# A nanobody against a bacterial ankyrin repeat protein

The nanobody covers a patch of helices and loops on its target, a bacterial ankyrin repeat domain-containing protein. This surface mixes hydrophobic side chains with charged groups and exposed loop backbone.

Target sequence: MRKVEMDVYRLHDSILNHWNVTANRLLEQGVDRNARYEDETTPVMWAARAQNVEMVRRLIELGADLQAEDSFGLVAFDHAAIAGEFRMGAYTAASVEIMKLLEENGGHRQ

Starting nanobody: EVQLVESGGGVVQPGGSLRLSCVASRITVDTDIYAWYRQTPGNQRDWLATILSAYFKKYADSVKGRFTVSRDNAKNTVYLQMNSLRPEDTALYYCRDYFNPYWGQGTLVTVSS

Predicted structure:
Amino acid sequence: MRKVEMDVYRLHDSILNHWNVTANRLLEQGVDRNARYEDETTPVMWAARAQNVEMVRRLIELGADLQAEDSFGLVAFDHAAIAGEFRMGAYTAASVEIMKLLEENGGHRQ
Amino acid sequence: EVQLVESGGGVVQPGGSLRLSCVASRITVDTDIYAWYRQTPGNQRDWLATILSAYFKKYADSVKGRFTVSRDNAKNTVYLQMNSLRPEDTALYYCRDYFNPYWGQGTLVTVSS
Repeated sequence: MRKVEMDVYRLHDSILNHWNVTANRLLEQGVDRNARYEDETTPVMWAARAQNVEMVRRLIELGADLQAEDSFGLVAFDHAAIAGEFRMGAYTAASVEIMKLLEENGGHRQ
Repeated sequence: EVQLVESGGGVVQPGGSLRLSCVASRITVDTDIYAWYRQTPGNQRDWLATILSAYFKKYADSVKGRFTVSRDNAKNTVYLQMNSLRPEDTALYYCRDYFNPYWGQGTLVTVSS
């Protein structure tokens, strides 16, 4: 696996596991904040899926593309909604906050 | 095993209709997410539609108003209703489960006079 591909994997994996110091270090080292991973997913989609409010906020600050679509046509807002519904059909406080953050910054569902 | 099997393709005249089917061995009502794609030779698969729940469906602009995605939980089947078909809709059509990374063989749709 090439270094670029490994760094993209590490960024998404760090975000998934809430290892936010590691995720921020990777972004500071130049890993693309809009890098496409499995199924054309982006870091902010993975932050939303993982209910990682801190990294959603950080990626918004860094100008992440909140309207990017994965291979299922889903945007980060959709990933936040699915994360809440998928966990027994109830939105968590984190999912609500993430959907609000995304909506306020132009990442609303199309 | 666990596969999605597409069917319902065929030859149809422009302006015609077809309904494609996607049968899955594991459909969980309300939480399963499915999408339809199509592919022409030499090109990547184009996303067409996604069904997320009974109340949320999303469509690519190229098919909005002409294609409808739906599901029948009793039959473990997802459908793509294609109306007002055009020659440019000729393609191999695939469905995919959000939680299952495998592609089926697809079903061929040919729109020709």

Residues are numbered sequentially along each chain, without an antibody numbering scheme. All structures and effects on binding here are computed predictions, not measurements.

At the start, the binder's Ala35, Trp47, Arg96 and Tyr98 surround target Phe72, while its Tyr37, Trp47, Thr50 and Lys58 hydrogen-bond to the backbone of that loop. Binder Ile33 and Leu52 meet target Ile82. Each variant is built on and compared with the baseline, the best design so far.

## The CDR2 and CDR3 contacts

True or false: is F56Y+K58R+Y98F+F99K predicted to strengthen binding? True, and this variant becomes the baseline. Binder Tyr56 keeps the contact with target Arg109, adds Ala81, and hydrogen-bonds to Asp78, which a phenylalanine side chain cannot do. Arg58 retains the salt bridge to target Asp78 and adds one to Glu69.

In CDR3, Phe98 trades a hydrogen bond to target Arg49 for packing, and Lys99 gives up the contact with target Phe86. The new polar bonds may explain the gain, but no single swap can take the credit.

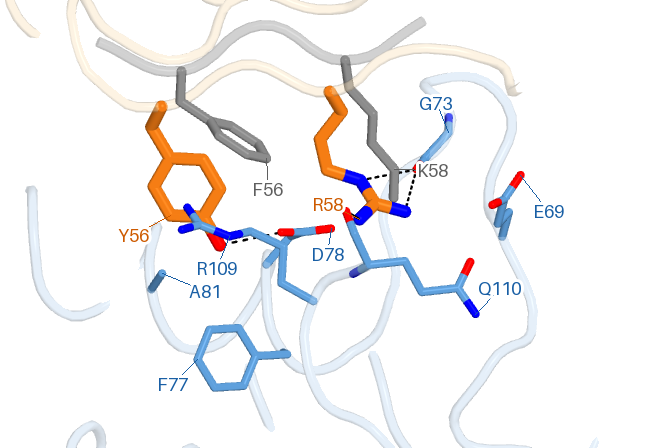
K58R and F56Y near target Glu69, Asp78 and Arg109, with old side chains in gray, new ones in orange and target residues in blue. Only one of the repeated predictions is pictured each time, with dashes for its possible hydrogen bonds; only those that persist from model to model count as bonds in the text.

Does Y55D tend to improve or spoil predicted binding? It tends to improve it, and the swap is kept. Binder Tyr55 has no stable contact, and Asp55 only grazes target Arg109. Attraction between their opposite charges is a plausible cause, since it acts even without close packing.

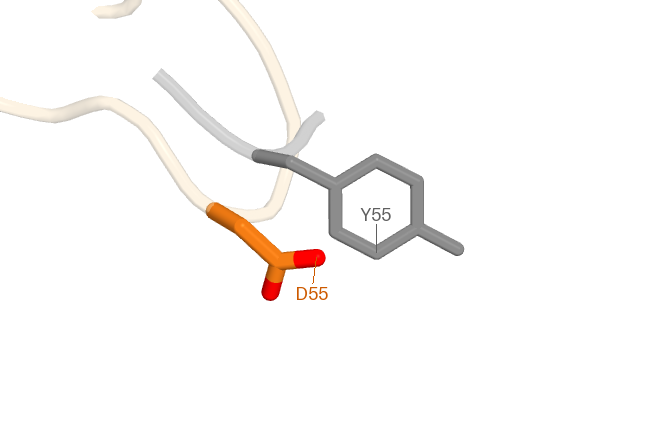
Y55D, with no target residue near enough to be drawn.

Is R58V expected to give a better, worse or equivalent binder? About equivalent, so the baseline keeps Arg58. Valine loses the salt bridges to target Glu69 and Asp78 and the hydrogen bond to Gly73, resting against Arg109 instead. Binder Leu52 also leaves target Leu74. The contacts do not explain why these losses cost so little.

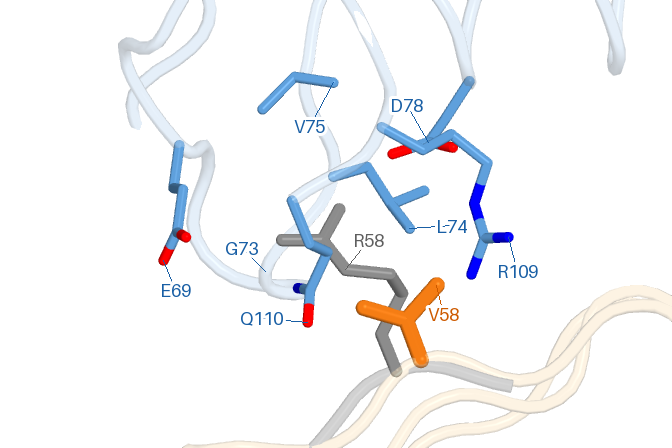
R58V near target Glu69, Gly73, Asp78 and Arg109.

Weaker or stronger: what is the prediction for T50D+L52E? Much weaker, and the variant is dropped. In the baseline, binder Thr50 hydrogen-bonds to the backbone of target Phe72, and Leu52 lies against target Leu74 and Ile82. The variant has no reliable placement on the target. Burying two carboxylates beside hydrophobic groups is probably costly, because they must shed water for little return.

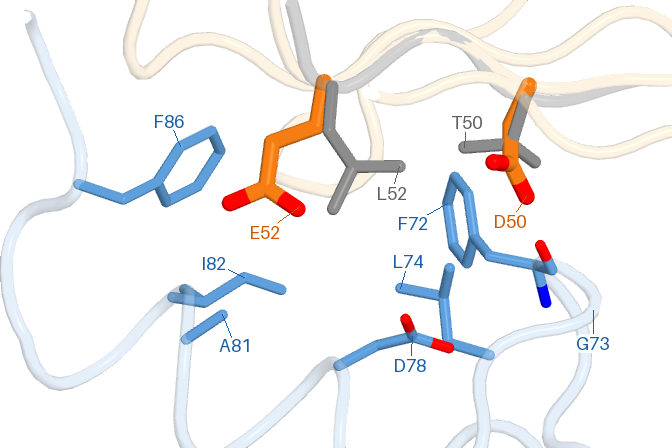
L52E and T50D, overlaid on the baseline pose, near target Phe72, Leu74 and Ile82.

## Around target Ile82, Phe86 and Arg87

Would ordering T31R+Y34I+K99D give a better predicted binder? Yes, and all three swaps carry forward. Where Lys99 has no lasting partner, binder Asp99 forms a salt bridge with target Arg87. Binder positions 31 and 34 make no consistent contact before or after.

Elsewhere, binder Ser53 and Tyr56 gain target Phe86 and Phe98 gains target His79, while the binder's Leu52, Tyr56 and Arg58 lose target Leu74, Arg109 and Gln110, respectively. The charge reversal is an appealing explanation, but it is not tested alone.

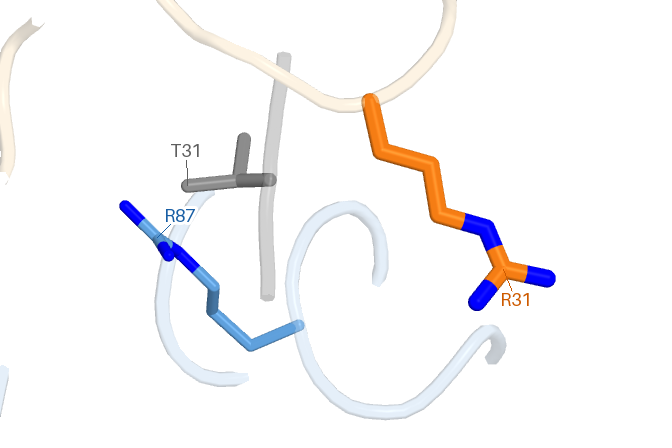
T31R, shown with target Arg87.

Does L52F+S53L+R96I reduce predicted affinity? Yes, it seems to fall sharply, so the baseline stands. Binder Leu52 and Ser53 normally fit against target Phe86, while Arg96 pairs with target Asp39 and flanks Phe72. No trustworthy pose emerges for the variant. Isoleucine cannot make that salt bridge, and the larger CDR2 side chains may crowd the helical surface.

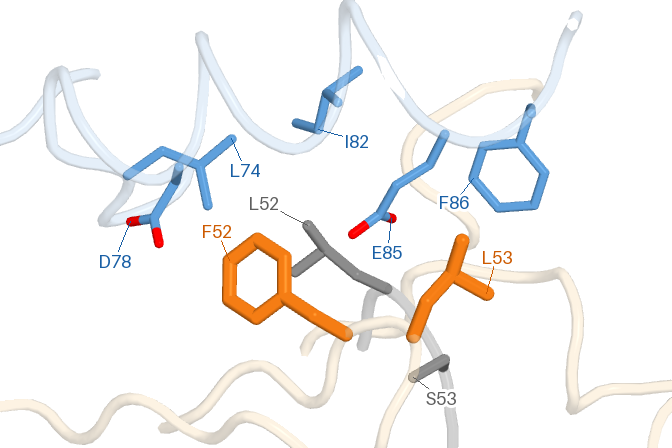
L52F and S53L near target Leu74, Ile82 and Phe86.

True or false: does R58S+F98H+D99I strengthen modelled binding? False; it gets far weaker, and the swaps are discarded. They remove the binder's charged partners for target Asp78 and Arg87, and put a more polar ring where Phe98 touches target Arg49, Phe72, Leu74, His79 and Ile82. Any of these could matter, and the complex is too uncertain to show new contacts.

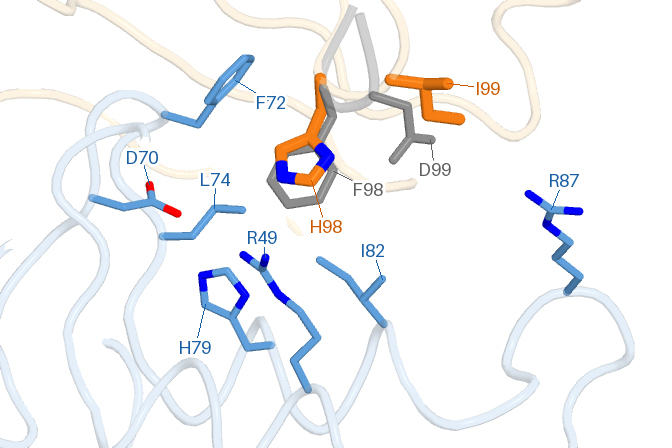
F98H and D99I near target Arg49, Phe72, His79 and Arg87.

Is A35L+S53V+R96K+F98Y predicted to improve or spoil binding? To spoil it badly, leaving the baseline unchanged. Binder Ala35, Arg96 and Phe98 all adjoin target Phe72, and Ser53 adjoins target Phe86. The variant finds no convincing pose, perhaps because so much of the cradle around Phe72 changes at once. Tyr98 is accommodated in the starting design, so it cannot simply be blamed.

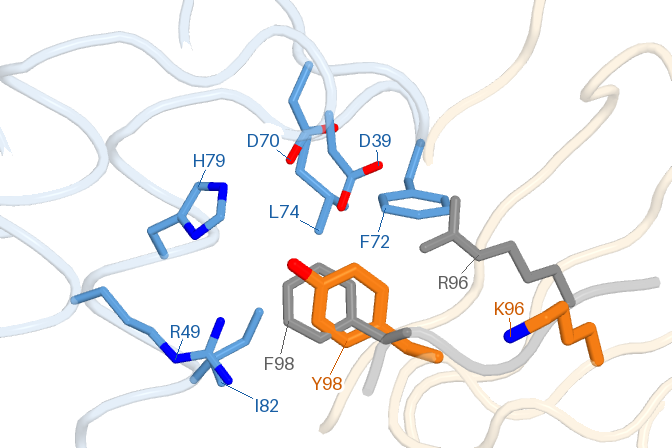
F98Y and R96K near target Asp39, Arg49 and Phe72.

## CDR2 and the surface around target Asp78

How does Y56K evaluate: better, worse or equivalent? It is predicted to be a much worse binder, so Tyr56 stays. Tyrosine hydrogen-bonds to target Asp78 and lies against Ala81 and Phe86, whereas lysine merely brushes target Tyr91.

Its neighbors change too: binder Leu52 trades target Ile82 and Phe86 for Leu74, and Ser53 trades target Phe86 for a hydrogen bond to Glu85. This suggests that tyrosine helps seat the whole loop, and that a positive charge near Asp78 is no substitute.

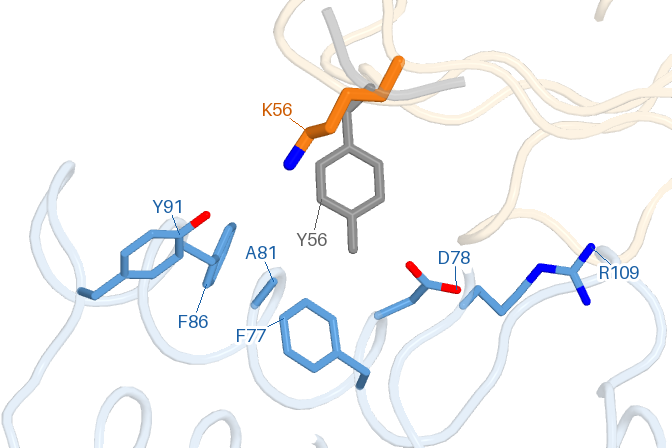
Y56K near target Asp78, Ala81, Phe86 and Tyr91.

Weaker or stronger: the modelled binder with L52H+S53D+D99V? Far weaker, and none of the swaps is kept. Baseline Leu52 covers target Ile82 and, with Ser53, target Phe86, while Asp99 pairs with target Arg87. The variant cannot be placed with confidence. Added polarity over the hydrophobic patch and the missing salt bridge are both possible causes.

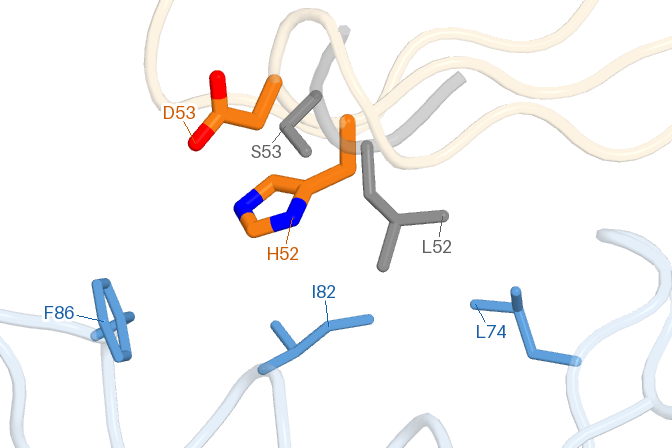
L52H and S53D near target Leu74, Ile82 and Phe86.

Would ordering R58F be expected to give a better binder? No, a much worse one, and it is set aside. Binder Arg58 forms a salt bridge with target Asp78, while the phenylalanine variant has no dependable pose. Since valine is tolerated in an earlier baseline, lost charge is an incomplete explanation; the rigid ring may also fit poorly.

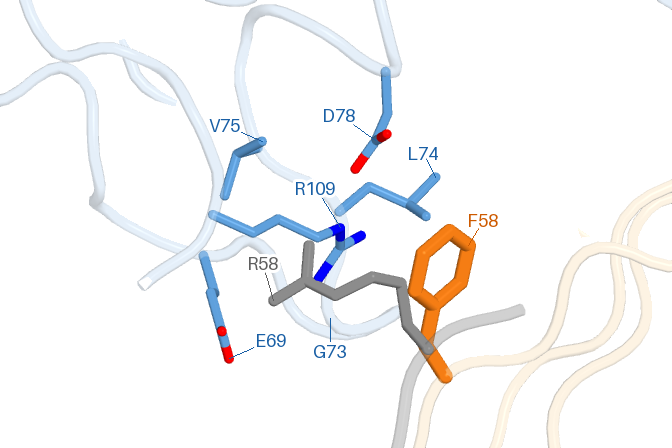
R58F near target Glu69, Gly73 and Asp78.

Does A54E+P101S reduce computed affinity? No, it seems to increase, and this becomes the baseline. Neither binder position, 54 in CDR2 or 101 in CDR3, holds a contact before or after. However, binder Asp55 gains a backbone hydrogen bond with target Arg109, Tyr56 regains that same arginine, and Arg58 regains target Gln110. The benefit may be indirect, through loop shape or overall charge.

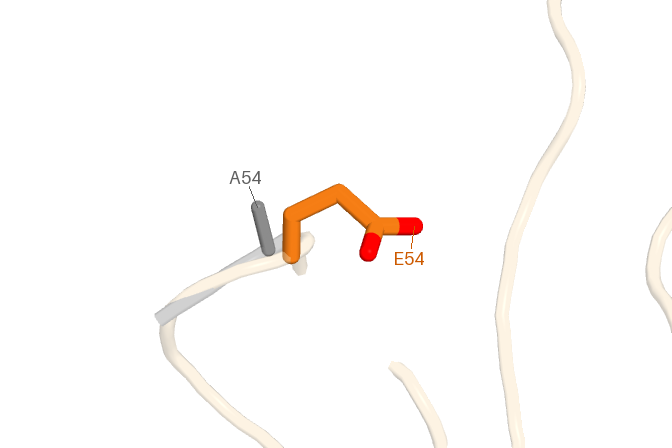
A54E, with no target residue within drawing distance.

True or false: does R58I strengthen predicted binding? False; it weakens greatly, and Arg58 is retained. The binder shifts, with Ile58 against target Met99 in place of arginine's contacts with Asp78 and Gln110. Binder Asp55 and Tyr56 both lose target Arg109. Why isoleucine fares so much worse than the similar valine is unclear, though both its size and its baseline differ.

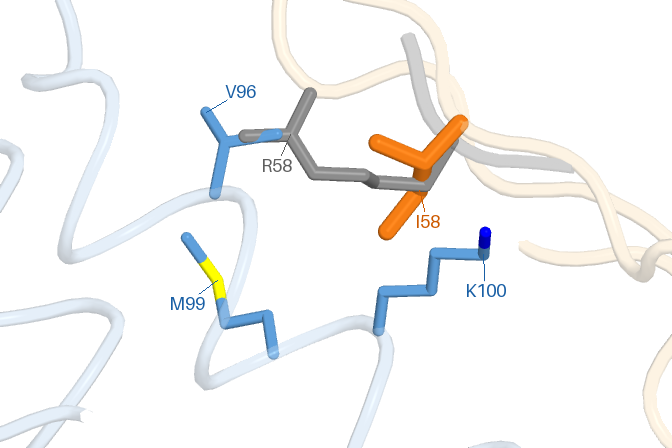
R58I, with the old binder overlaid on the new pose, near target Val96, Met99 and Lys100.

## CDR1, CDR3 and target Phe72

Does F98N tend to improve or spoil modelled binding? It spoils it severely, so Phe98 stays. The binder's ring spans target Arg49, Phe72, Leu74, His79 and Ile82, but asparagine reaches only Phe72. This lone swap suggests that the site needs a broad aromatic surface, which a small amide cannot supply.

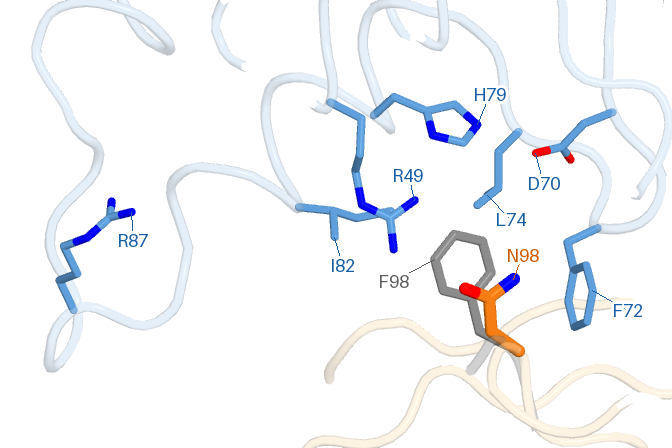
F98N near target Arg49, Phe72, Leu74, His79 and Ile82.

Better, worse or equivalent: what is expected of A35F+S53V+Y56F+D97F? A far worse binder, which is not adopted. Baseline Ala35 contacts target Phe72 and Asp97 skims it, so two new rings may overcrowd that spot. The other swaps alter Ser53 beside target Phe86 and remove the Tyr56 hydroxyl near target Asp78. With no credible pose and several swaps together, the causes cannot be separated.

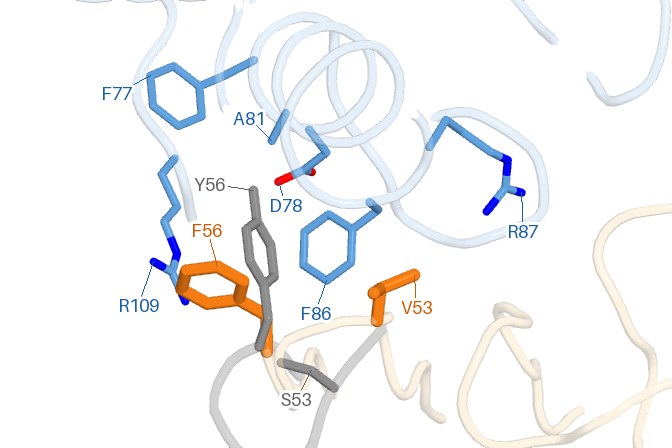
Y56F and S53V, overlaid on the baseline pose, near target Asp78, Ala81 and Phe86.

Weaker or stronger: the predicted binding with T28D+V29F+N100Y? Neither; it is about the same, and the baseline holds. These binder positions in CDR1 and CDR3 make no persistent contact in either form, which probably explains why such large chemical changes matter so little.

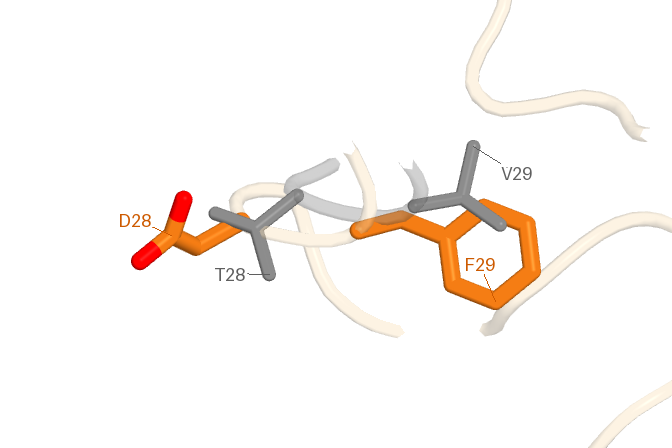
T28D and V29F, with no target residue close enough to show.

Would ordering A35I+D55F+F98W give a better binder, as modelled? No, a far worse one, and it is rejected. The swaps enlarge binder Ala35 and Phe98, both against target Phe72, and remove the charge of Asp55 beside target Arg109. The variant's position is unresolved, so crowding and lost attraction remain inferences.

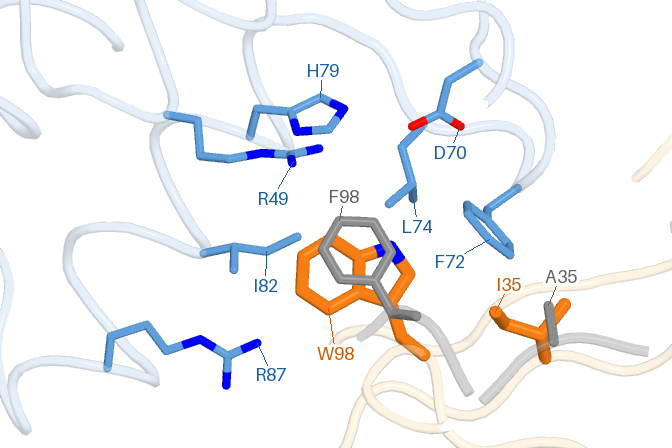
F98W and A35I near target Arg49, Phe72, Leu74 and His79.

## The whole interface

The best design is the baseline reached with A54E+P101S. Relative to the start it carries T31R+Y34I+A54E+Y55D+F56Y+K58R+Y98F+F99D+P101S. It is predicted to bind far better, with a confidently modelled interface.

Final sequence: EVQLVESGGGVVQPGGSLRLSCVASRITVDRDIIAWYRQTPGNQRDWLATILSEDYKRYADSVKGRFTVSRDNAKNTVYLQMNSLRPEDTALYYCRDFDNSYWGQGTLVTVSS

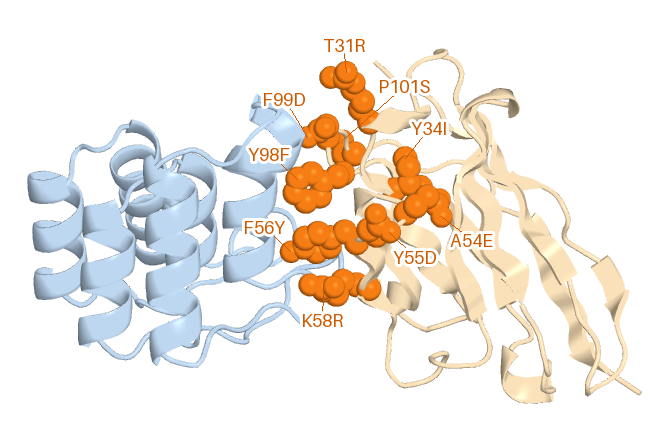
The final complex, with the target in pale blue, the binder in pale orange and side chains that differ from the start as orange spheres.

The predictions favor a close fit around target Phe72: a small Ala35, an aromatic Phe98, and Arg96 reaching to target Asp39. Binder Tyr37, Trp47 and Thr50 hold that loop's backbone. Over target Ile82 and Phe86, they favor hydrophobic Ile33 and Leu52, a small Ser53, and Tyr56, which combines packing with a hydrogen bond to target Asp78.

Around this core they favor complementary charges, with binder Arg58 at target Asp78, Asp99 at target Arg87 and Asp55 near target Arg109.

The clearest things to avoid, from single swaps, are lysine at binder position 56, asparagine at 98, and phenylalanine or isoleucine at 58. Combined swaps also caution, less specifically, against acids at 50 and 52, extra bulk at 35 and 53, and replacing Arg96.